User: I'd like to learn what makes an antibody Fv better against one target, a muconolactone isomerase domain-containing protein from Portibacter. Here are the sequences.
Target: MEDNRQYMVEFDVYYQIDGEFESKIPSQRDAISRLFAQGKLLSYSLSKERTKLWGVFLVSSESELIQLIEKLPLTRFMDYDYNELLFHNGLSLIPTMSLN
Starting VH and VL: VH: EVKLHQSGAELVNPGASVKISCKAPGYAFDNFLIEWVKQRPGHGLEWIGEIRHSSGYTNYNEKFKDKATFTADTSSNTAYMQLSSLTSDDSAVYYCAKGRFLYWGQGTTVTVSS VL: DIELTQSPSSMYASLGERVTITCKASQDAYGLVNWFQQKPGKSPKTLIYHASNLHDGVPSRFSGSGSGQDYSLIISSLEFEDMGIYYCLQLDVDPLTFGGGTKLELK

Predicted structure:
């Protein structure tokens, strides 16, 4: 199965993310890093007030999206909704080495 | 302004099933988590499990895995818990809760006759 | 399973008195402990979430503290409306578990 469907996911955090989540933050970071490495997550953002998270996911199905989201350590502290995207464009700031 | 409204009290026979509803009208998100709790006099509060409303993802306390079944109706923002094969031990007040227990329903009393 | 042991199981206190209720977890709960009040015939009402955060609309006389295995709910100056049963809940490890409750009665 090819990953060709993109979803914007909005999470609403029941609580402001503050020191009470510190024990879960390392495992959340690890899970997010794995999703980036797998190409399943394209972007991940937290609001300044720490009440909202957004992620753009690249997956093969809505079912896969839900499975990936529900495996994240912090999802149980959040409500979420998602929309499938027609496109997602972002600026890529990848260092490039000139061979000439 | 989250307000959870549960269905009314139930008087049922042993061996029957009952279905309790928990409605969250006017809430903006489709994928919210509903927790279910049992309270009996002398037994305190017990977590039964949870359902993610729209997606239908469920997580049950092992003690209740054969007793309770969670479902949800996205069009009405209503979650359901069905209790099967009722016995006197199932007579209790059942609560739903949202936002990891920040908001509680008013409770539904289930009485299993004799 | 994480076992939560509340102390005391019941108590009498006078108006204006400072009240402390404790909840001891059988293992580290990492601050993921909530406190609820339940008045007779009513549903539980959340007072404190994640050890120390006051829920919206809860009077400031309520506070919470703790980390690791030891958590406390404090009422700085008891009022008549504070009668009821208080419960702790751990949210760290499935199954989620509640303490046995503390019944608070006025002298």
């Amino acid at each position: 199965m090819e990953d060709n469907r993109q979803y914007m996911v909005e999470f609403d955090v029941y609580y402001q993310i503050d020191g009470e989540f510190e024990s879960k933050i390392p495992s959340q970071r690890d899970a997010i890093s794995r999703l980036f490495a797998q190409g399943k997550l394209l972007s991940y953002s937290l609001s300044k007030e720490r009440t909202k998270l957004w992620g753009v996911f690249l997956v093969s199905s809505e079912s896969e999206l839900i499975q990936l989201i529900e495996k994240l350590p912090l999802t149980r502290f959040m409500d979420y909704d998602y929309n499938e995207l027609l496109f997602h464009n972002g600026l890529s700031l990848i260092p490039t080495m000139s061979l000439n | 302004e989250v307000k959870l409204h549960q269905s009314g009290a139930e008087l049922v026979n042993p061996g029957a099933s009952v279905k309790i509803s928990c409605k969250a009208p006017g809430y903006a998100f489709d994928n919210f988590l509903i927790e279910w709790v049992k309270q009996r006099p002398g037994h305190g509060l017990e977590w039964i499990g949870e359902i993610r409303h729209s997606s239908g993802y469920t997580n049950y306390n092992e003690k209740f895995k054969d007793k309770a079944t969670f479902t949800a109706d996205t069009s009405s923002n209503t979650a359901y818990m069905q209790l099967s094969s009722l016995t006197s031990d199932d007579s209790a007040v059942y609560y739903c809760a949202k936002g990891r227990f920040l908001y509680w329903g008013q409770g539904t009393t289930v009485t299993v006759s004799s | 399973d994480i076992e939560l042991t509340q102390s005391p199981s019941s108590m009498y206190a006078s108006l204006g008195e400072r009240v402390t209720i404790t909840c001891k977890a059988s293992q580290d709960a990492y601050g993921l402990v909530n406190w609820f009040q339940q008045k007779p015939g009513k549903s539980p009402k959340t007072l404190i979430y994640h050890a120390s955060n006051l829920h919206d609309g809860v009077p400031s006389r309520f506070s919470g503290s703790g980390s690791g295995q030891d958590y406390s709910l404090i009422i700085s100056s008891l009022e008549f409306e504070d009668m009821g049963i208080y419960y702790c809940l751990q949210l760290d490890v499935d199954p989620l578990t509640f303490g046995g409750g503390t019944k608070l009665e006025l002298k």
How does the starting design sit?

Reply: It uses both chains, and residues are numbered sequentially along each one. VH covers the target's strand residues E10, D12 and D79 to D81, along with E70 on a helix. Y27, F29, N31 and L33 contribute from CDR-H1, E50, R52, S55 and Y57 from CDR-H2, and K98 and R100 from CDR-H3. VL reaches the target's K24, F77 and the loop around Y15, through L32, Y49, H50, D92 and D94. All of this is computed, not measured: each design is judged on a modelled complex and how good its interface looks, so real binding remains unknown.

User: The first design joins two VH edits, A28→T in CDR-H1 and G99→N in CDR-H3. What happens?

Reply: The pair is predicted to be advantageous, so both edits enter the parent sequence. A28 only grazes the target's D81, and T28 has no lasting contact. G99 offers a backbone H-bond to the target's Y15, while N99 packs against Y14 instead. Glycine has no side chain to pack with, so N99 may supply useful contact, but the two edits were not separated.

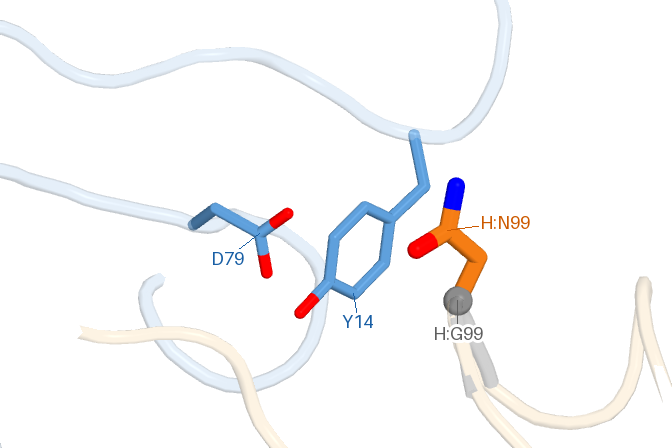
VH G99→N beside the target's Y14 and D79, with the old side chain gray, the new one orange and the target blue. Here and below, any dashes link polar atoms that lie close in one sampled model; the text counts only contacts that most of the models share.

User: Next, VH S55→L in CDR-H2 with VH N99→T in CDR-H3?

Reply: This design is predicted to be damaging, and the parent sequence keeps S55 and N99. On paper L55 gains: S55 packs on the target's I66, and L55 reaches both I66 and Y80. T99 still touches Y14, as N99 does. VL N34 loses its H-bond to the target's Y15, but that is a small change, and the contacts don't really explain the result.

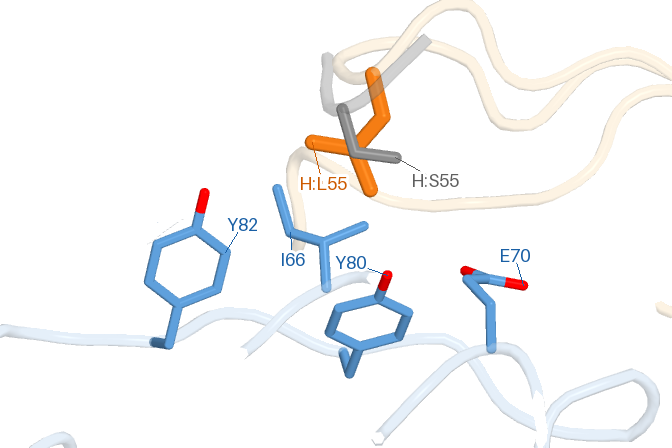
VH S55→L near the target's I66, E70, Y80 and Y82.

User: What about VH D30→K in CDR-H1 together with VL V93→D in CDR-L3?

Reply: Together they are predicted to be advantageous, and the parent sequence takes up both. D30 makes a backbone H-bond to the target's D81 while holding its own negative charge close to that residue. K30 keeps the backbone bond and removes the clash of like charges, which probably helps. Neither V93 nor D93 has a steady target contact, so its share is unclear.

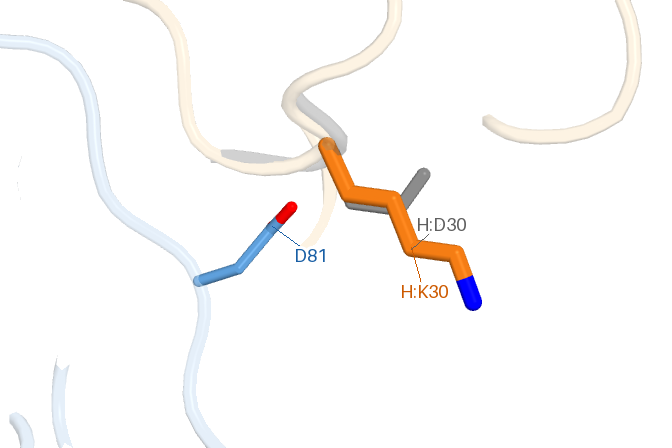
VH D30→K beside the target's D81.

User: Now VH F32→L in CDR-H1 with VH Y57→D in CDR-H2?

Reply: The prediction is strongly damaging, so F32 and Y57 stay. F32 packs on the target's D79, which L32 hardly reaches. Y57 lies against E70, and D57 puts a second negative charge near it. That repulsion is a plausible cause, though the loss at position 32 could contribute too.

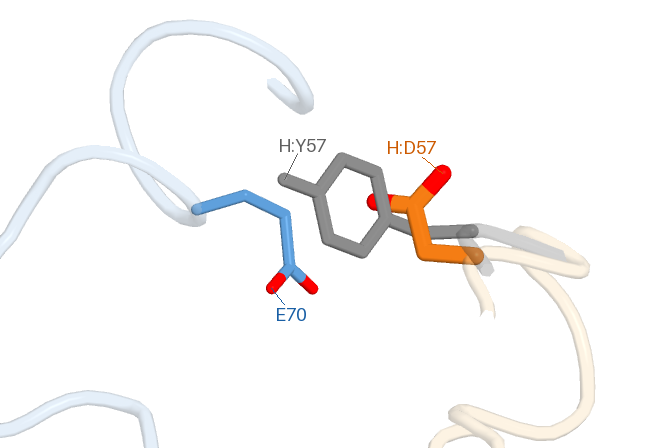
VH Y57→D facing the target's E70.

User: VH R52→F in CDR-H2, paired with VL S52→T in CDR-L2?

Reply: This one is also predicted to be strongly damaging, and neither edit is kept. R52 forms a salt bridge with the target's E70, its side chain H-bonds to the backbone of T75 and M78, and it packs on Y80. F52 packs on I66, Y80, D81 and Y82, but the whole binder settles into a different pose. An aromatic ring cannot replace the charge, which likely matters here. VL position 52 has no steady contact before or after.

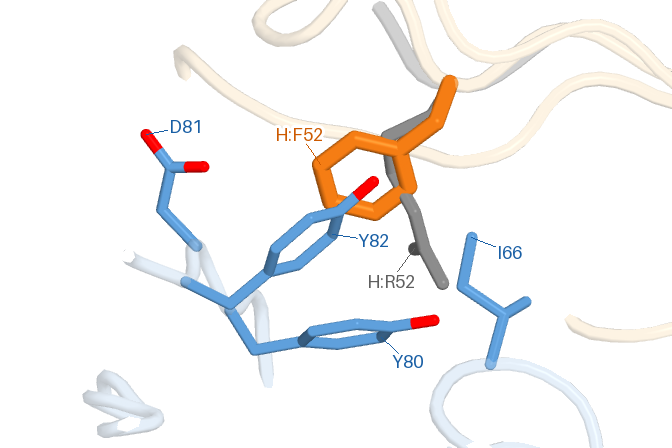
VH R52→F near the target's I66, Y80, D81 and Y82, with the old binder laid onto the new pose.

User: And VH R52→M with VH R100→S, the second in CDR-H3?

Reply: Strongly damaging again, by prediction, so both arginines remain in the parent sequence. M52 packs on the target's I66, Y80 and Y82 but has no charge to offer E70. R100 packs on Y15, R76 and F77, whereas S100 H-bonds to E70 in a shifted pose. Losing the charged group at position 52 is a likely contributor; this design can't tell us what S100 does alone.

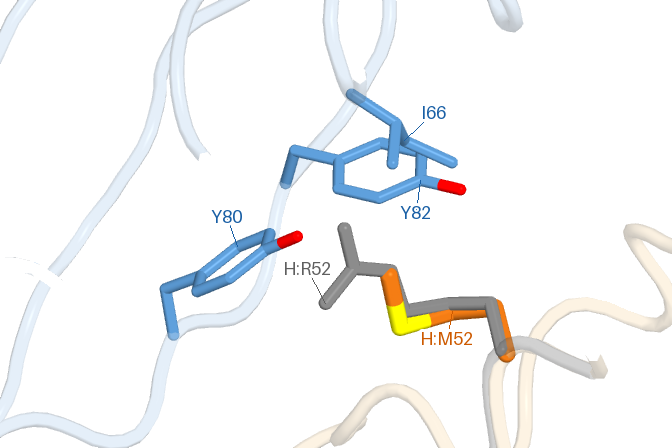
VH R52→M near the target's I66, Y80 and Y82, with the old binder laid onto the new pose.

User: Try VH F32→V with VH Y57→E.

Reply: That pair is predicted to be tolerated, with little change either way, and the parent sequence stays as it was. V32 still packs on the target's D79, as F32 does. E57 gives up Y57's contact with E70 and has no steady contact of its own. Unlike D57, it isn't seen crowding E70 with like charge, which may be why it passes. VH Y27 also loses its contacts with D79, apparently at little cost.

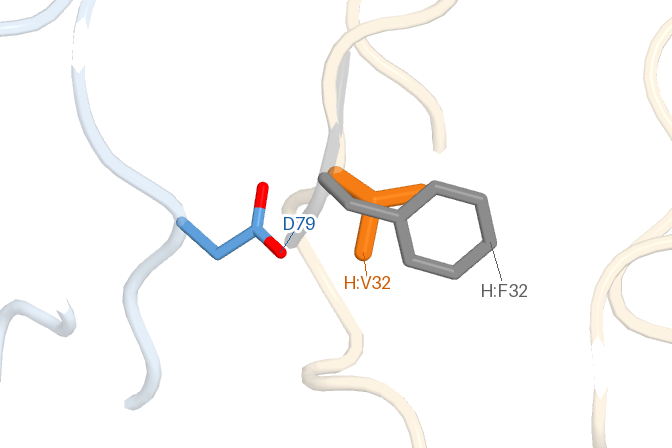
VH F32→V beside the target's D79.

User: Moving to the light chain, what do VL N34→I in CDR-L1 and VL L91→N in CDR-L3 do?

Reply: They are predicted to be tolerated, roughly level with the parent sequence, which doesn't change. N34 and I34 both make only slight contact with the target's Y15. L91 grazes F77, while N91 H-bonds to Y15. That new bond comes as VH N99 loses its backbone H-bond to the same residue, so gains and losses may roughly cancel.

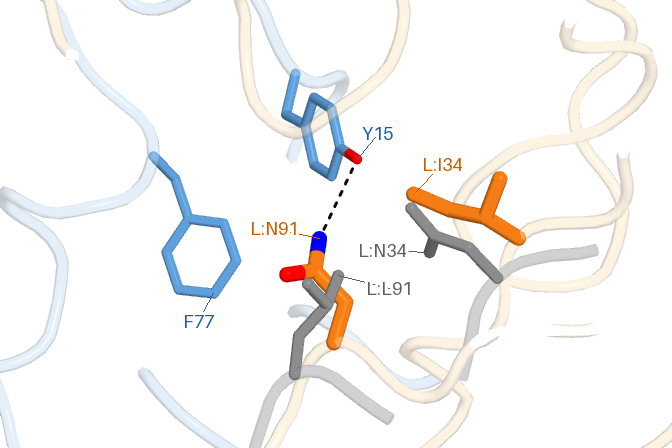
VL N34→I and L91→N near the target's Y15 and F77.

User: VH R52→P, with VH L102→I in CDR-H3?

Reply: Strongly damaging, according to the prediction, and R52 and L102 stay. The model no longer places this binder with confidence, so there are no new contacts to read. Proline has neither the charge for the target's E70 nor a side chain able to H-bond to the backbone of T75 and M78. L102 packs on Y15, and the effect of I102 can't be separated out.

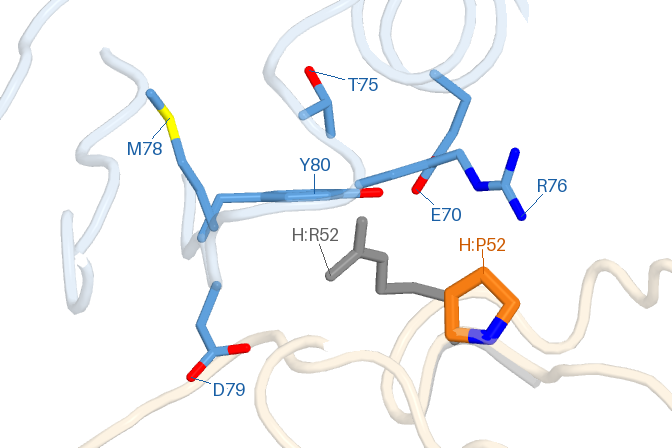
VH R52→P, laid onto the earlier pose, near the target's E70, T75, M78 and Y80.

User: Then VH E50→D in CDR-H2 with VL L91→F?

Reply: This is predicted to be tolerated, close to neutral, and isn't carried forward. D50 keeps E50's salt bridge with the target's R76, as its matching negative charge would suggest. F91 packs on F77, which L91 only brushes. VH Y27 again lets go of D79, while VH Y57 gains contact with I66 and Q67.

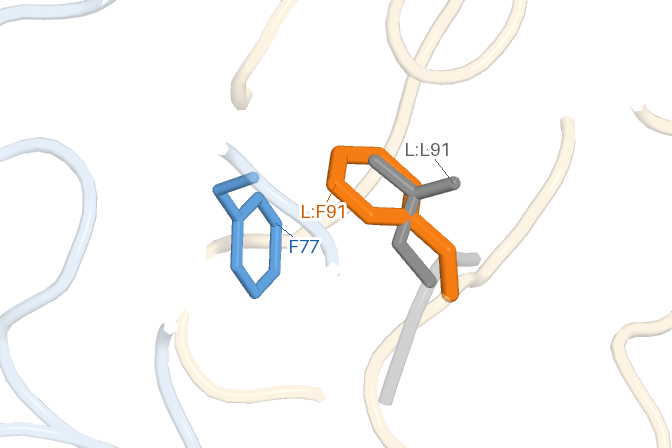
VL L91→F against the target's F77.

User: What if VH R100→A in CDR-H3 is the only edit?

Reply: It is predicted to be advantageous, and since it stands alone the credit is its own. A100 joins the parent sequence. R100 packs on the target's Y15, R76 and F77 and makes a backbone H-bond to Y15, but its positive charge sits close to that of R76. A100 still packs on Y15 and F77 without the repulsion, a likely reason for the gain. VL L91 and L96 now pack on F77 and R76.

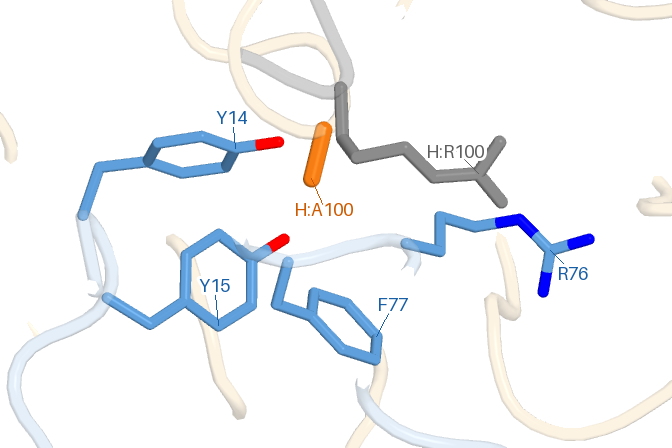
VH R100→A near the target's Y14, Y15, R76 and F77.

User: Another single edit: VL L91→Q?

Reply: Predicted to be tolerated, with hardly any difference, so L91 stays. Both L91 and Q91 pack on the target's F77. The spot seems to accept a polar side chain as long as that contact survives.

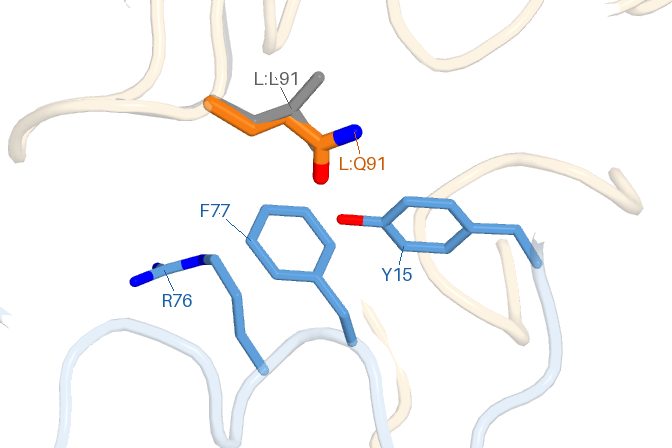
VL L91→Q near the target's Y15, R76 and F77.

User: VH R52→K keeps a positive charge. How does it do alongside VL L96→Y in CDR-L3?

Reply: It is predicted to be strongly damaging, and the parent sequence keeps R52 and L96. Again there is no trustworthy placement, so the new contacts can't be described. Lysine has the charge but not arginine's larger, multiply bonding head group, which may be what holds E70, T75 and M78 together. Y96 replaces a leucine that packs on the target's R76, so it may share the blame.

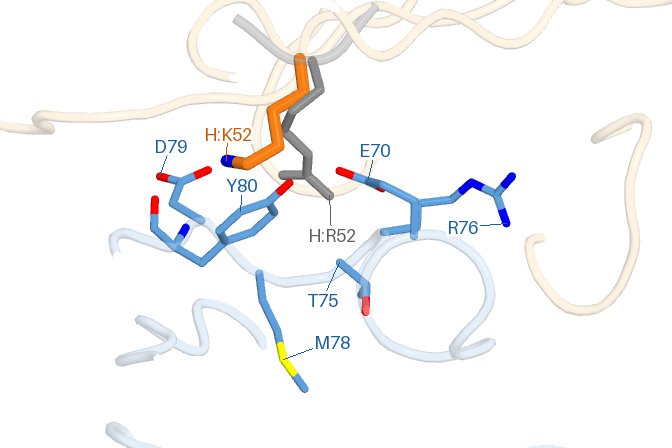
VH R52→K, laid onto the earlier pose, near the target's E70, T75, M78 and Y80.

User: And VH R52→A with nothing else changed?

Reply: Strongly damaging by prediction, and here the edit is isolated, so R52 itself matters. A52 hardly touches the target's E70, and the salt bridge and backbone H-bonds are gone. VH K30 picks up salt bridges with E10 and D12, yet these don't make up for the loss. VH F29 also drops its contacts with E10, D12 and D79.

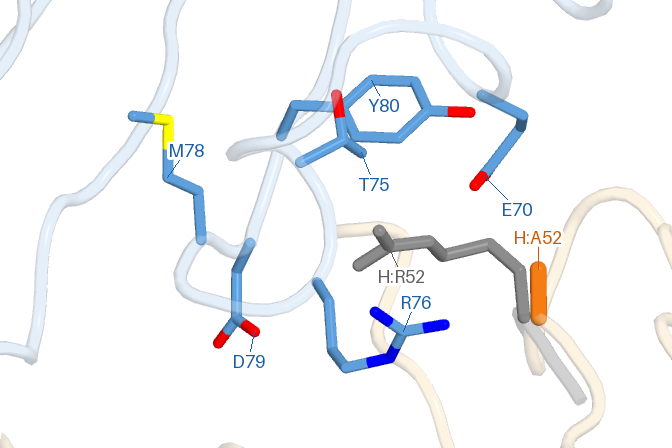
VH R52→A near the target's E70, T75, M78 and Y80.

User: Back to VL, with Y49→F in the framework and L91→I?

Reply: The pair is predicted to be tolerated, about even with the parent sequence, which is unchanged. F49 still packs on the target's Y15 but leaves Q16, and I91 holds F77 as L91 does. Keeping an aromatic ring at one position and a greasy side chain at the other probably preserves most of the contact.

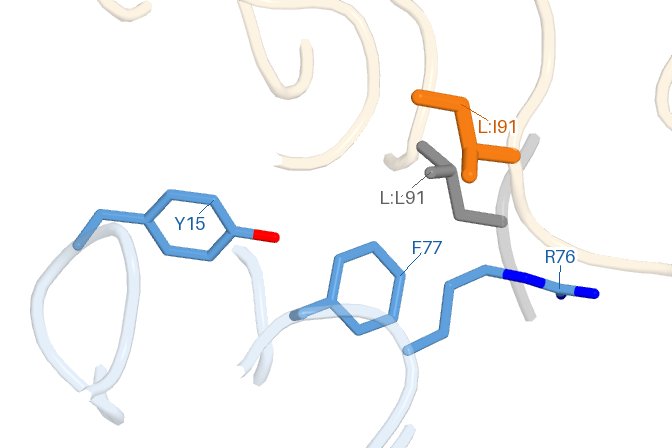
VL L91→I near the target's Y15, R76 and F77.

User: VH F29→H in CDR-H1 with VL L32→W in CDR-L1?

Reply: Tolerated, the prediction says, with no clear shift, and neither edit is adopted. F29 packs on the target's E10, D12, D79, Y80 and D81. H29 touches only D12 and D79, but adds an H-bond to D12. W32 keeps L32's contact with F77 and trades F21 and I25 for Y15, I17 and L74. The new contacts may offset the lost ones.

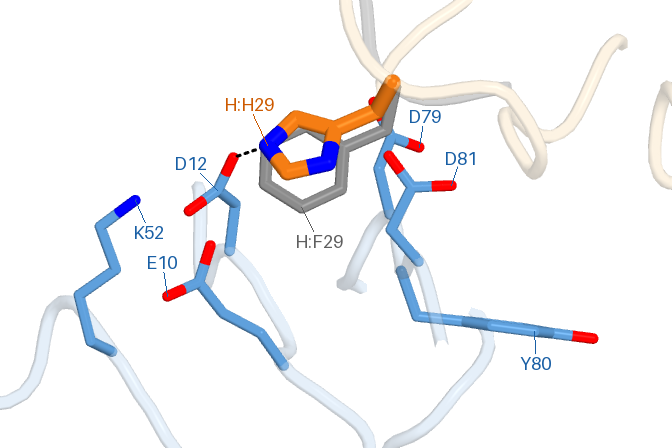
VH F29→H near the target's E10, D12, D79, Y80 and D81.

User: Next, VH Y57→F in CDR-H2 and VL N53→K in CDR-L2?

Reply: They are predicted to be advantageous, and both enter the parent sequence. F57 packs on the target's E70 just as Y57 does. K53 keeps N53's contact with Q16 and adds a salt bridge with D18. That opposite-charge pairing is the likelier source of the gain, though the edits weren't tested apart.

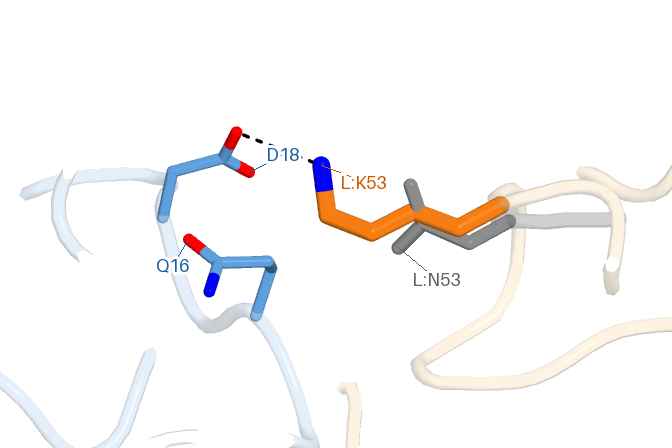
VL N53→K beside the target's Q16 and D18.

User: And VH S55→G with VL L91→M?

Reply: That design is predicted to be damaging, so S55 and L91 stay. S55 packs on the target's I66, and G55, with no side chain, has no steady contact. M91 still packs on F77 and adds R76. The lost contact at position 55 may matter, but VH F29 and VL L32 also lose some, and the edits came together.

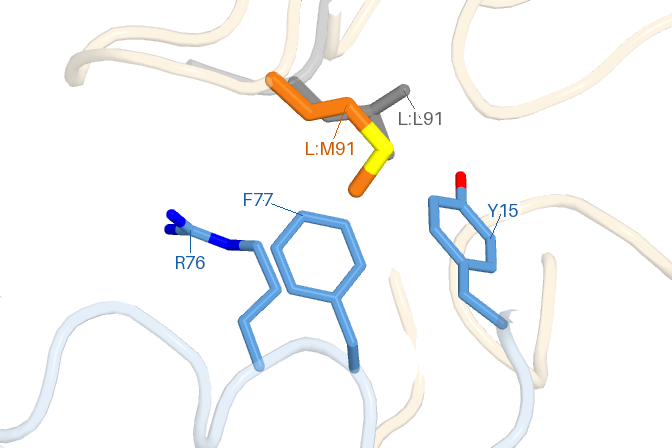
VL L91→M near the target's Y15, R76 and F77.

User: So where does the parent sequence end up?

Reply: It is the best design of all, with VH A28→T/D30→K/Y57→F/G99→N/R100→A and VL N53→K/V93→D. Against the starting design, the full set is predicted to be strongly advantageous, in a confidently modelled complex.
Final VH and VL: VH: EVKLHQSGAELVNPGASVKISCKAPGYTFKNFLIEWVKQRPGHGLEWIGEIRHSSGFTNYNEKFKDKATFTADTSSNTAYMQLSSLTSDDSAVYYCAKNAFLYWGQGTTVTVSS VL: DIELTQSPSSMYASLGERVTITCKASQDAYGLVNWFQQKPGKSPKTLIYHASKLHDGVPSRFSGSGSGQDYSLIISSLEFEDMGIYYCLQLDDDPLTFGGGTKLELK

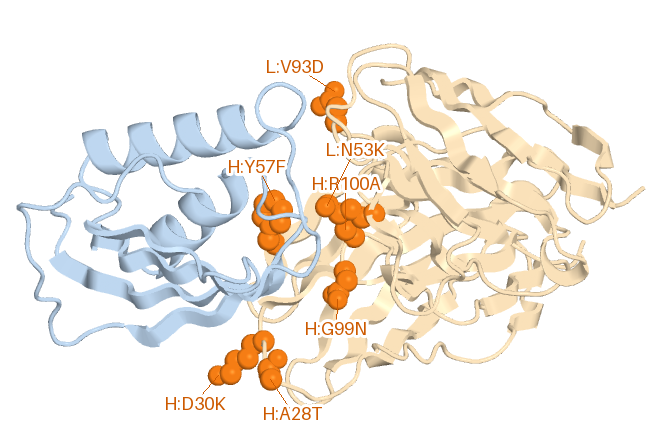
The whole final complex, target pale blue and binder pale orange, with side chains that differ from the start as orange spheres.

User: What does this target want from a binder, then?

Reply: Above all, the predictions favor arginine at VH 52, bonded to the target's E70 and to the backbone of T75 and M78. Phenylalanine, methionine, proline, lysine and alanine all fare far worse there, and alanine does so alone. They also favor matching charge: an acid at VH 50 for R76, lysine at VL 53 for D18, and, in the final complex, VH K98 on D79, VL D92 on K24 and VL D94 on R76, three pairs never tested by edits.

Like charges are best avoided. Replacing R100 in VH with alanine, away from R76, helps by itself. Lysine at VH 30 beside D81 comes with a gain, and aspartate at VH 57 near E70 with a heavy loss, though both had partner edits. At VH 57 an aromatic that packs on E70 looks suitable, while glutamate passes.

VH 55 seems best left as serine, since leucine and glycine both appear in weaker designs, each with a partner. VL 91 is forgiving: glutamine is tolerated alone, and asparagine, phenylalanine and isoleucine in pairs. VH 29 and VL 32 and 49 accept the aromatic replacements tried, again only in pairs. For a new binder, the predictions favor securing the arginine first, then clearing charge clashes, then adding salt bridges at the edge.